Designing a Minibinder for a Small Heat Shock Protein Domain

A tyrosine stood out at the binding site of the target, an SHSP domain-containing protein from Brassiceae, offering both a ring to pack against and a hydroxyl for hydrogen bonding. A 75-residue minibinder was varied against this site. Every complex described here was modeled, and every binding outcome was predicted rather than measured.

Target sequence: MSKVGGSGKGFSYSDRQRPKNLPPIRSNRFQKSGNKEVYETKDMENAFVMRVDMPGCSASSFVYRVEEDKNVYFSAHEPDMPEYGHDGRKYEGTLVCNSAVFEAKEAKAELVDGVMWLTVPKIPREEEPEHYVLQKMLKLKITSDMFRS

Starting binder: MYEEYGDGVYRYRKGDRELSAAIIKEDDDYVYVRFFDRKYEDGEVLLEFILNMKYPKEDFSEEDAKEFLKRLINR

In silico complex, binder last:
Amino acid sequence: MSKVGGSGKGFSYSDRQRPKNLPPIRSNRFQKSGNKEVYETKDMENAFVMRVDMPGCSASSFVYRVEEDKNVYFSAHEPDMPEYGHDGRKYEGTLVCNSAVFEAKEAKAELVDGVMWLTVPKIPREEEPEHYVLQKMLKLKITSDMFRS
Amino acid sequence: MYEEYGDGVYRYRKGDRELSAAIIKEDDDYVYVRFFDRKYEDGEVLLEFILNMKYPKEDFSEEDAKEFLKRLINR
């Protein structure tokens, strides 16, 4: 890719000094604090929790499904805005769960304010009743404390 | 942590976590990369997150992919 600027008269040499191999700008440089990666995971005692940034995506575009009782597929997209020359961003990914440990069919996911939250419960331990595990999972609702950096 | 190359594949292992990136294909405008974020427990794969990425060629470099994996493995 040729650099922007620097054609003809009057343009700054500083645009030509940027090294070609600088990392792509993938983090939000306006973010003041917190984890700057585009996804985060937390392996908890009774569940796996995953957080994925999907800025601009509408909740109506968000889908997730479980395949083969172990694969959790998800996707979302941002609407196109052709009046501004903007093609909407599209997001997708797959989480493959060890079916001996996780109940992937009970996975729950939602997109809230441009962030996907995905929770995959673990299979109950042999000595715990099923209703106990369900109640435990309900008590492990996602909070900001789980993802403090 | 160790690093391994081969056939467009980069891999870093730290403890029970292994991150890798594979260049799947290139066309005239894009590089297509598949990322894997794998966690092991007792020698078996516990979880594997798979992310398919599409980069304009001008925005992708192998060093950027390596740096991305190095940042993620410390999370």
């Amino acid at each position: 890719m040729s650099k922007v600027g620097g054609s003809g008269k009057g343009f700054s040499y500083s645009d030509r000094q940027r090294p070609k191999n600088l990392p792509p700008i993938r983090s939000n440089r306006f973010q003041k604090s917190g984890n700057k990666e585009v996804y985060e995971t937390k392996d908890m005692e009774n569940a796996f929790v995953m957080r994925v940034d999907m800025p601009g995506c509408s909740a109506s575009s968000f889908v997730y499904r479980v395949e083969e009782d172990k694969n959790v597929y998800f996707s979302a997209h941002e609407p196109d805005m052709p009046e501004y020359g903007h093609d909407g961003r599209k997001y997708e990914g797959t989480l493959v769960c060890n079916s001996a440990v996780f109940e992937a069919k009970e996975a729950k996911a939602e997109l809230v304010d441009g962030v996907m939250w995905l929770t995959v419960p673990k299979i109950p331990r042999e000595e715990e009743p099923e209703h106990y595990v369900l109640q435990k999972m309900l008590k492990l609702k996602i909070t900001s404390d789980m993802f403090r950096s | 942590m160790y690093e391994e190359y081969g056939d467009g594949v980069y891999r870093y292992r730290k403890g029970d976590r292994e991150l890798s990136a594979a260049i799947i294909k290139e066309d005239d405008d894009y590089v297509y990369v598949r990322f894997f974020d794998r966690k092991y427990e007792d020698g078996e794969v516990l979880l594997e997150f798979i992310l398919n990425m599409k980069y304009p060629k001008e925005d992708f470099s192998e060093e950027d992919a390596k740096e991305f994996l190095k940042r993620l493995i410390n999370r």

That tyrosine was target Y39, which hydrogen bonded to binder D37 and touched binder F49 and L72. Nearby, the binder's fifth strand paired backbone to backbone with target T94, V96 and N98. Each mutant was made from, and compared with, the best design so far, called the working design. Replacements always refer to the binder.

F49Y added a hydroxyl to a fifth-strand ring that rested against target Y39, M50, F74, G93 and T94. The mutant ranked far lower and could not be placed reliably on the target. The likely cost was burying a polar group in largely nonpolar surroundings.

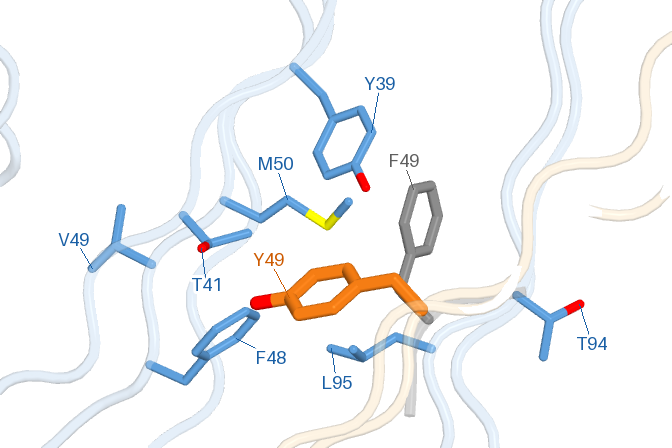
F49Y overlaid on the earlier pose, with the old side chain gray, the new one orange, and target residues including Y39, F48 and M50 blue. Only one of the repeated predictions is pictured each time, with dashes for its possible hydrogen bonds; the text goes by what most predictions agree on, which may be fewer bonds.

L46I and L72R came together. Binder L46 paired with the backbone of target N98 and leaned on V101 and F102, while L72, in the binder's helix, touched target E37 and Y39. The pair was predicted to impair binding severely, and no dependable complex emerged. Either the altered branching or the new charge could have been responsible.

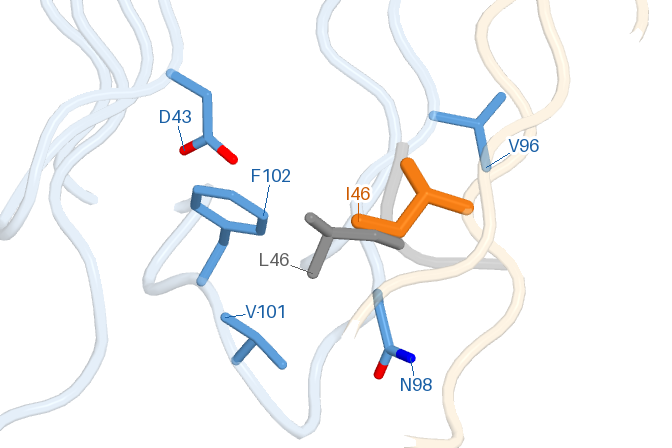
L46I on the earlier pose, beside target N98, V101 and F102.

F68P and R71H both fell in the helix, where F68 grazed target R26 and E37, and R71 formed a salt bridge with E37. This mutant scored far below the working design, with its placement uncertain. Proline lacks the backbone hydrogen that a helix relies on, making it a plausible cause, although the two replacements were not separated.

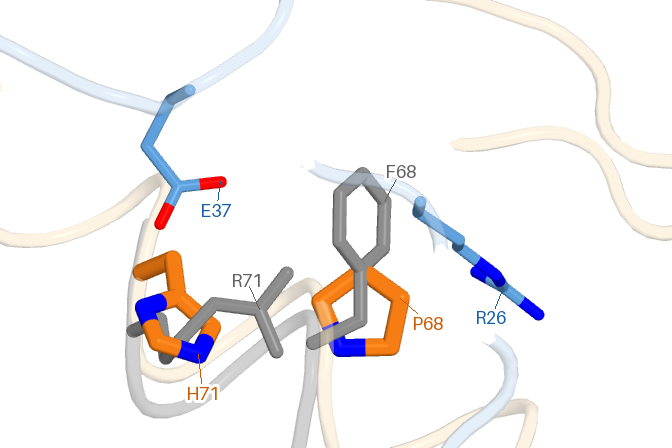
F68P and R71H on the earlier pose, with target R26 and E37.

L46T with F49L shrank two strand side chains, the first lying against target V101 and F102 and the second against Y39, M50 and F74. The result ranked much lower and had no well-defined binding mode. Lost nonpolar packing at either position might explain it.

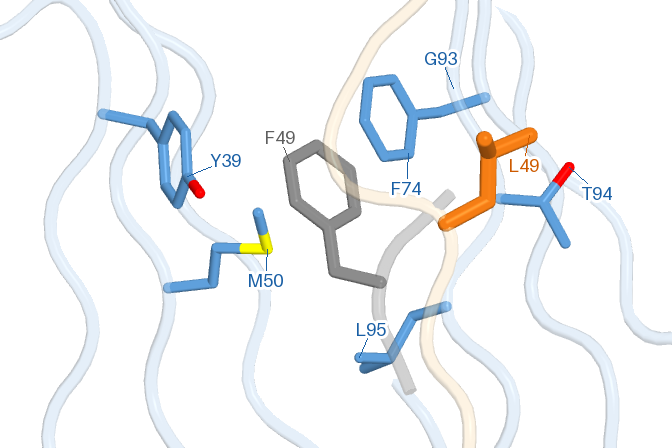
F49L on the earlier pose, among target Y39, M50 and F74.

L46M changed only the leucine beside target V101 and F102. It was predicted to impair binding sharply, leaving the pose unresolved. Since methionine is also hydrophobic, this patch seemed to need the shape of leucine as well as its nonpolar character.

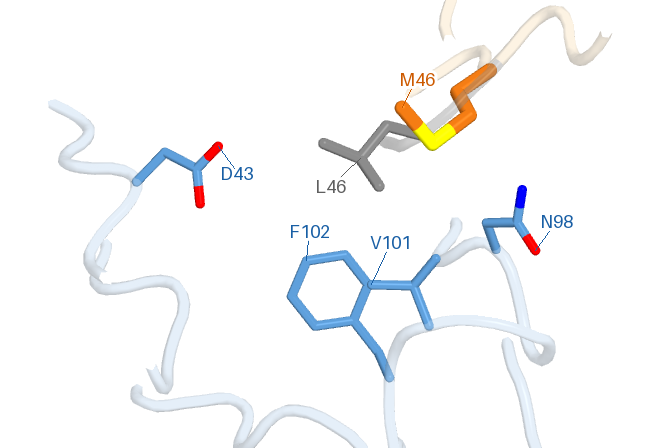
L46M on the earlier pose, near target N98, V101 and F102.

D7N neutralized a loop residue that had no lasting contact with the target. It scored level with the working design and was not kept. Binder Y55 picked up contact with target P24, but N7 stayed clear of the interface, probably explaining the indifference.

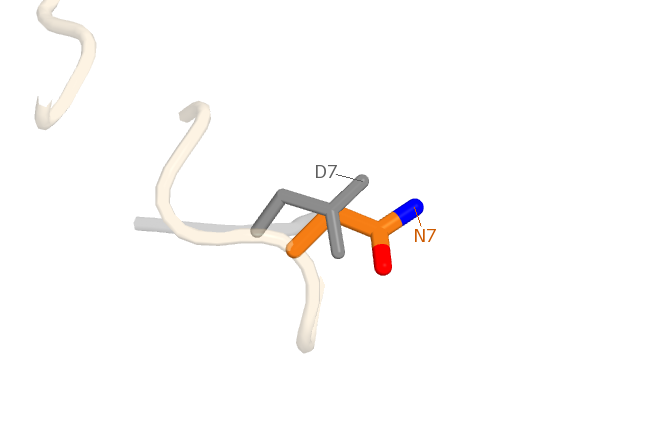
D7N, with no target residue near enough to be drawn.

E48I put a branched hydrophobic residue where a glutamate had paired with target V96 through its backbone. The mutant ranked far lower, without a trustworthy pose. Isoleucine can make the same backbone bond, so the known contact did not explain the loss.

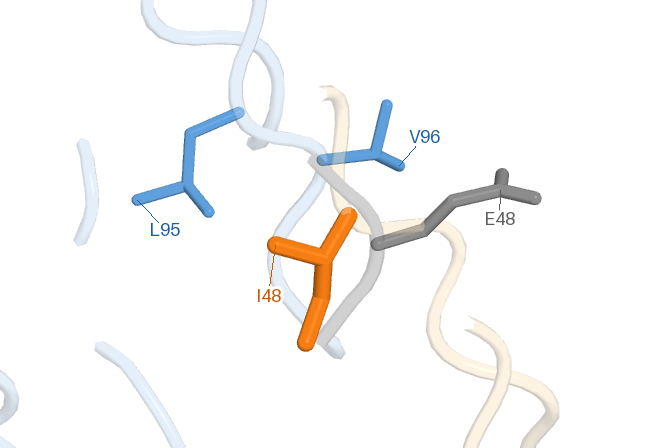
E48I on the earlier pose, next to target L95 and V96.

I50K was combined with E67M. In the strand, I50 had bonded to the backbone of target T94, while E67 in the helix had no regular partner on the target. The mutant scored far above the starting binder and became the working design.

K50 kept the backbone bond and M67 remained out of steady contact, but the binder shifted. Its R17 gained a hydrogen bond to target T41, and its Y30 reached target H86 and the backbone of D87. Binder F49 lost its packing against target T94, as did binder L72 and R75 against target E37. Lysine may have favored this seating by making the strand less greasy, but the gain belonged to the pair.

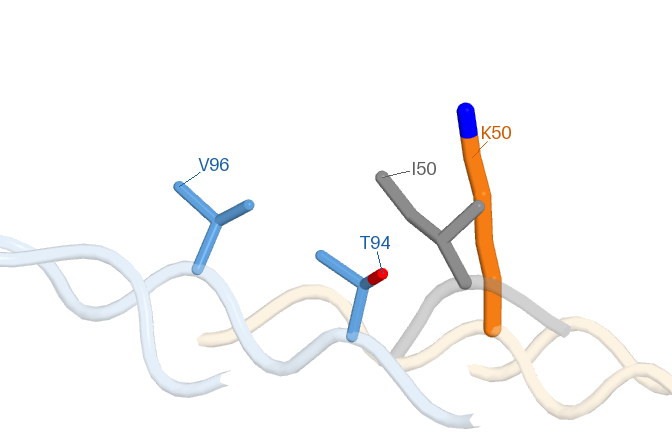
I50K beside target T94 and V96.

K50I restored the isoleucine opposite target T94, while Y55F removed the hydroxyl from a fifth-strand tyrosine that now lay against target R89. Together they were predicted to impair binding greatly. The backbone bond to T94 survived, but the binder adopted a different pose, with its F55 against target P24 and I25. Either loss of polarity might have encouraged the rearrangement.

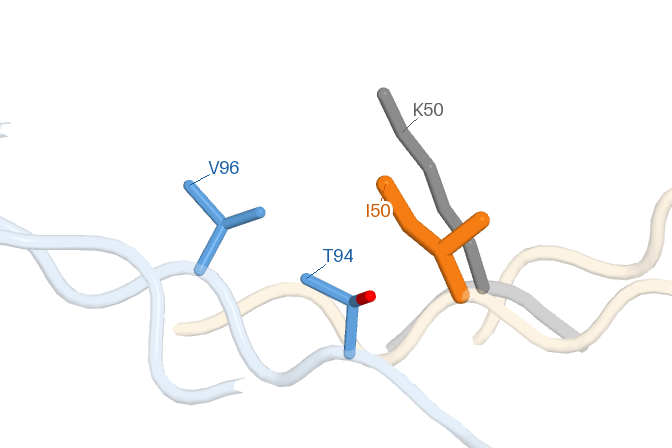
K50I near target T94 and V96, with the old binder overlaid on the new pose.

D64E lengthened an acidic helix residue that only brushed target K36. The ranking hardly moved, and D64 stayed. Although the pose shifted and binder D59 gained a salt bridge to target R89, E64 still made only glancing contact with K36, so the extra reach apparently offered little.

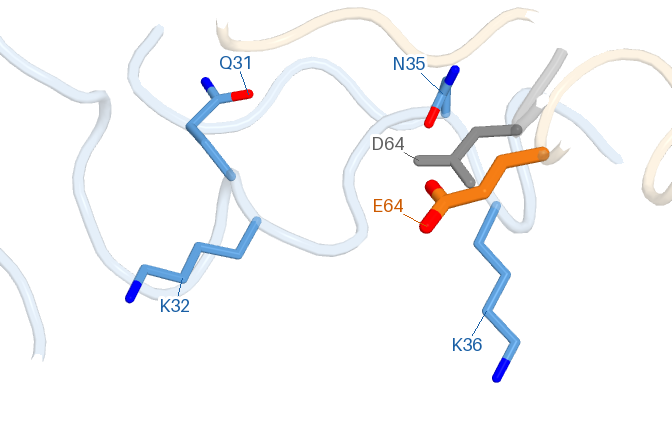
D64E with target Q31, K32, N35 and K36.

R71D reversed the charge of the helix residue that bridged to target E37. The mutant scored about the same and was not adopted. D71 sat near the like charge of E37, while binder D59 again bridged to target R89. The original salt bridge was probably dispensable or compensated, which cast more suspicion on proline in the earlier helix mutant.

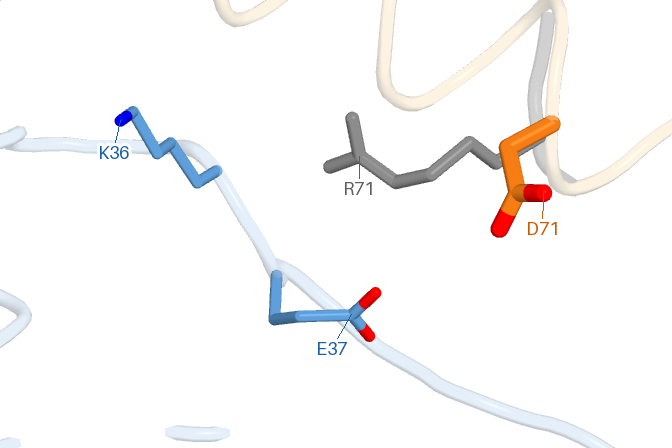
R71D beside target K36 and E37.

K50L exchanged just the lysine that paired with the backbone of target T94. It ranked much lower, and the complex could not be modeled with confidence. With M67 still present, this showed that the side chain at position 50 mattered in itself. Both leucine and isoleucine had now appeared in poorer designs, suggesting a preference for polarity or charge that the backbone contact alone did not explain.

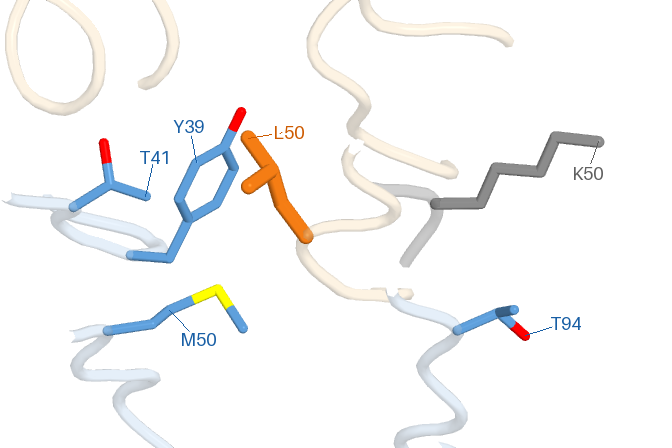
K50L on the earlier pose, with target Y39, T41, M50 and T94.

R17F and E48D altered a third-strand arginine that hydrogen bonded to target T41 and the glutamate paired with target V96. Predicted binding was essentially unchanged, and neither was retained. F17 let go of the target, while D48 held the backbone bond. Binder Y30 gained a bond to the backbone of target G88, binder D59 engaged target K36 and R89, and binder R75 lost its salt bridge to target E37. The bond to T41 thus looked expendable, and position 48 seemed to accept a shorter acid more readily than isoleucine.

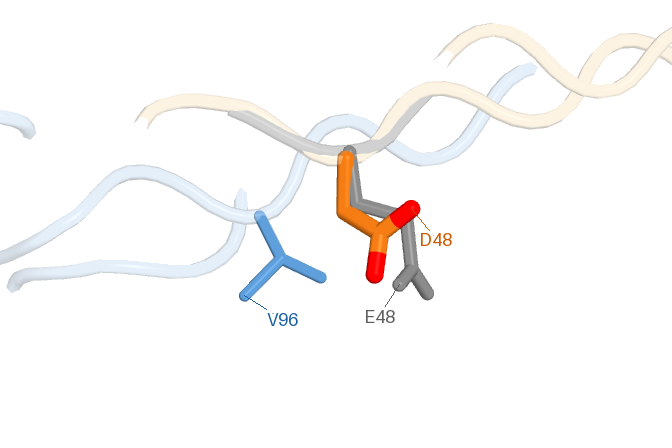
E48D opposite target V96.

D29M placed methionine at a loop position with no persistent target contact. It ranked alongside the working design and was left behind. M29 did settle against target H86, but a peripheral contact from a flexible side chain was presumably worth little.

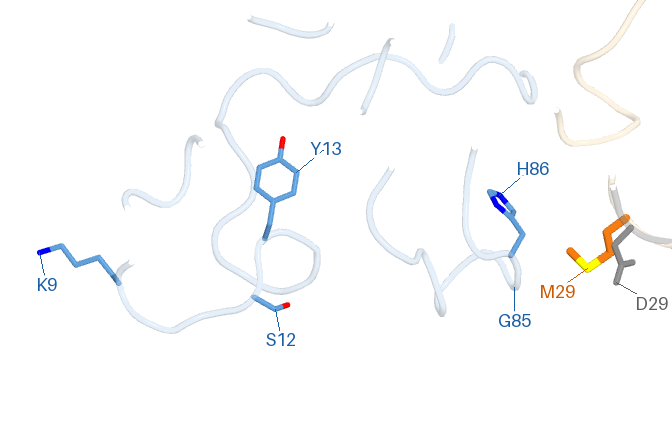
D29M near target Y13, G85 and H86.

L46I returned, now with F68Y. Binder L46 lay against target V101 and F102, and binder F68 by this point rested on target E37, V38 and Y39. The mutant scored far below the working design. In a shifted pose, I46 kept its backbone bond but packed against target N98 instead of the hydrophobic patch, and Y68 moved to target P24. Binder R17 and Y30 lost their contacts with target T41, H86 and D87. Both replaced residues had left their former packing partners, so either could have contributed.

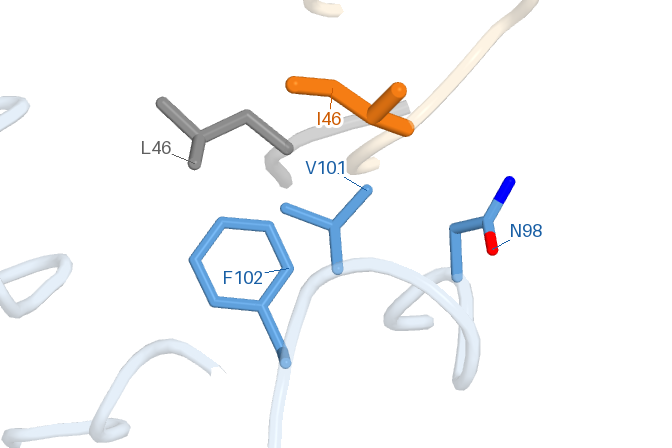
L46I with target N98, V101 and F102, the old binder overlaid on the new pose.

F49W and L51W enlarged two fifth-strand residues. F49 had touched target Y39, M50, F74 and L95, and L51 had touched target V52 and F74. The combination was predicted to impair binding heavily. W49 hydrogen bonded to target Y39 and added packing against T41 and F48, while W51 moved onto Y39, but neither reached F74. The binder shifted, and its R17 and Y30 again lost their contacts. The larger rings were probably too bulky to seat together, a reminder that new contacts need not mean a better fit.

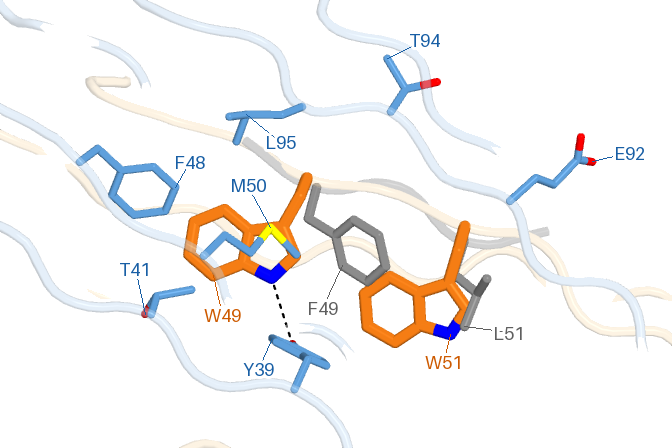
F49W and L51W among target Y39, F48, M50 and L95, the old binder overlaid on the new pose.

Y55Q substituted a flexible amide for the ring lying against target R89. The mutant ranked higher and became the working design. Q55 preserved that packing and added hydrogen bonds to target R89 and Y91. Elsewhere, binder Y30 bonded to the backbone of target G88, binder D59 bridged to R89, and binder F60 met target K36. Those Y30 and D59 contacts had also appeared without benefit, so the glutamine's own bonds were a likelier explanation. Its amide apparently reached partners that tyrosine had missed and that a phenylalanine ring could not bond to in the same way.

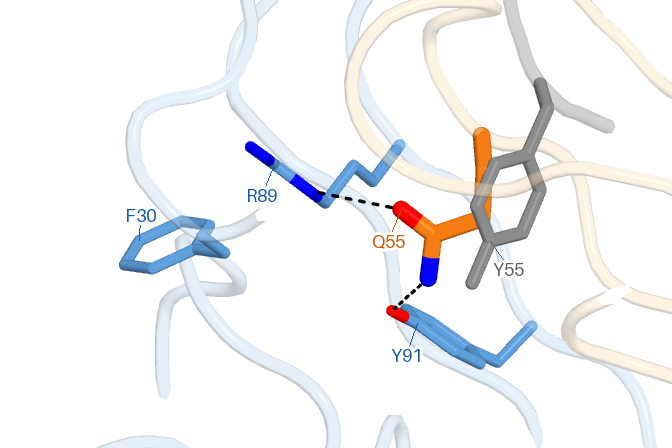
Y55Q with target F30, R89 and Y91.

That mutant was the best design overall. It carried I50K, Y55Q and E67M, ranked far higher than the starting binder, and had a confidently predicted interface.

Final binder: MYEEYGDGVYRYRKGDRELSAAIIKEDDDYVYVRFFDRKYEDGEVLLEFKLNMKQPKEDFSEEDAKMFLKRLINR

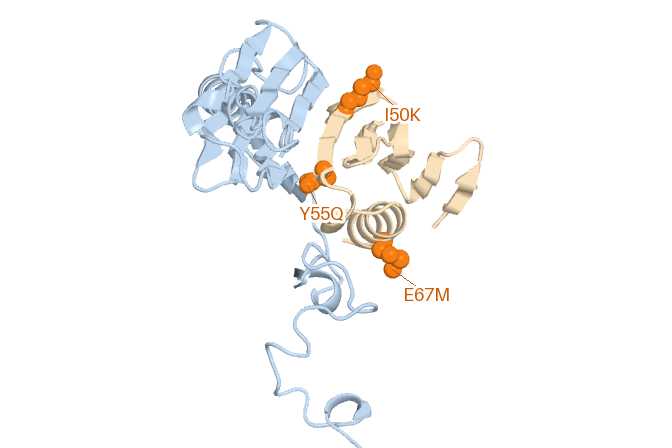
The whole final complex, with the target pale blue, the binder pale orange, and side chains that differ from the start as orange spheres.

The predictions favored a binder whose fifth strand paired along the target backbone from K90 to N98 and carried closely fitted hydrophobic side chains. Binder L46 covered target V101 and F102, binder L47 lay against target F48, L95 and C97, and binder F49 met target Y39 and M50, sharing target F74 with binder L51. From the helix, F68 covered target E37 through Y39. Other strand positions favored polar residues: an acid at 48, lysine at 50, and glutamine at 55 to hydrogen bond with target R89 and Y91.

The clearest things to avoid, each predicted to impair binding on its own, were methionine at binder position 46, isoleucine at 48, tyrosine at 49 and leucine at 50. Beta-branched residues at 46, tryptophans at 49 and 51, and proline or tyrosine at 68 were also disfavored, though only in combinations. Replacements at 7, 17, 29, 64 and 71 made little difference. Above all, the models favored a well-paired strand with snug nonpolar packing and well-placed polar side chains.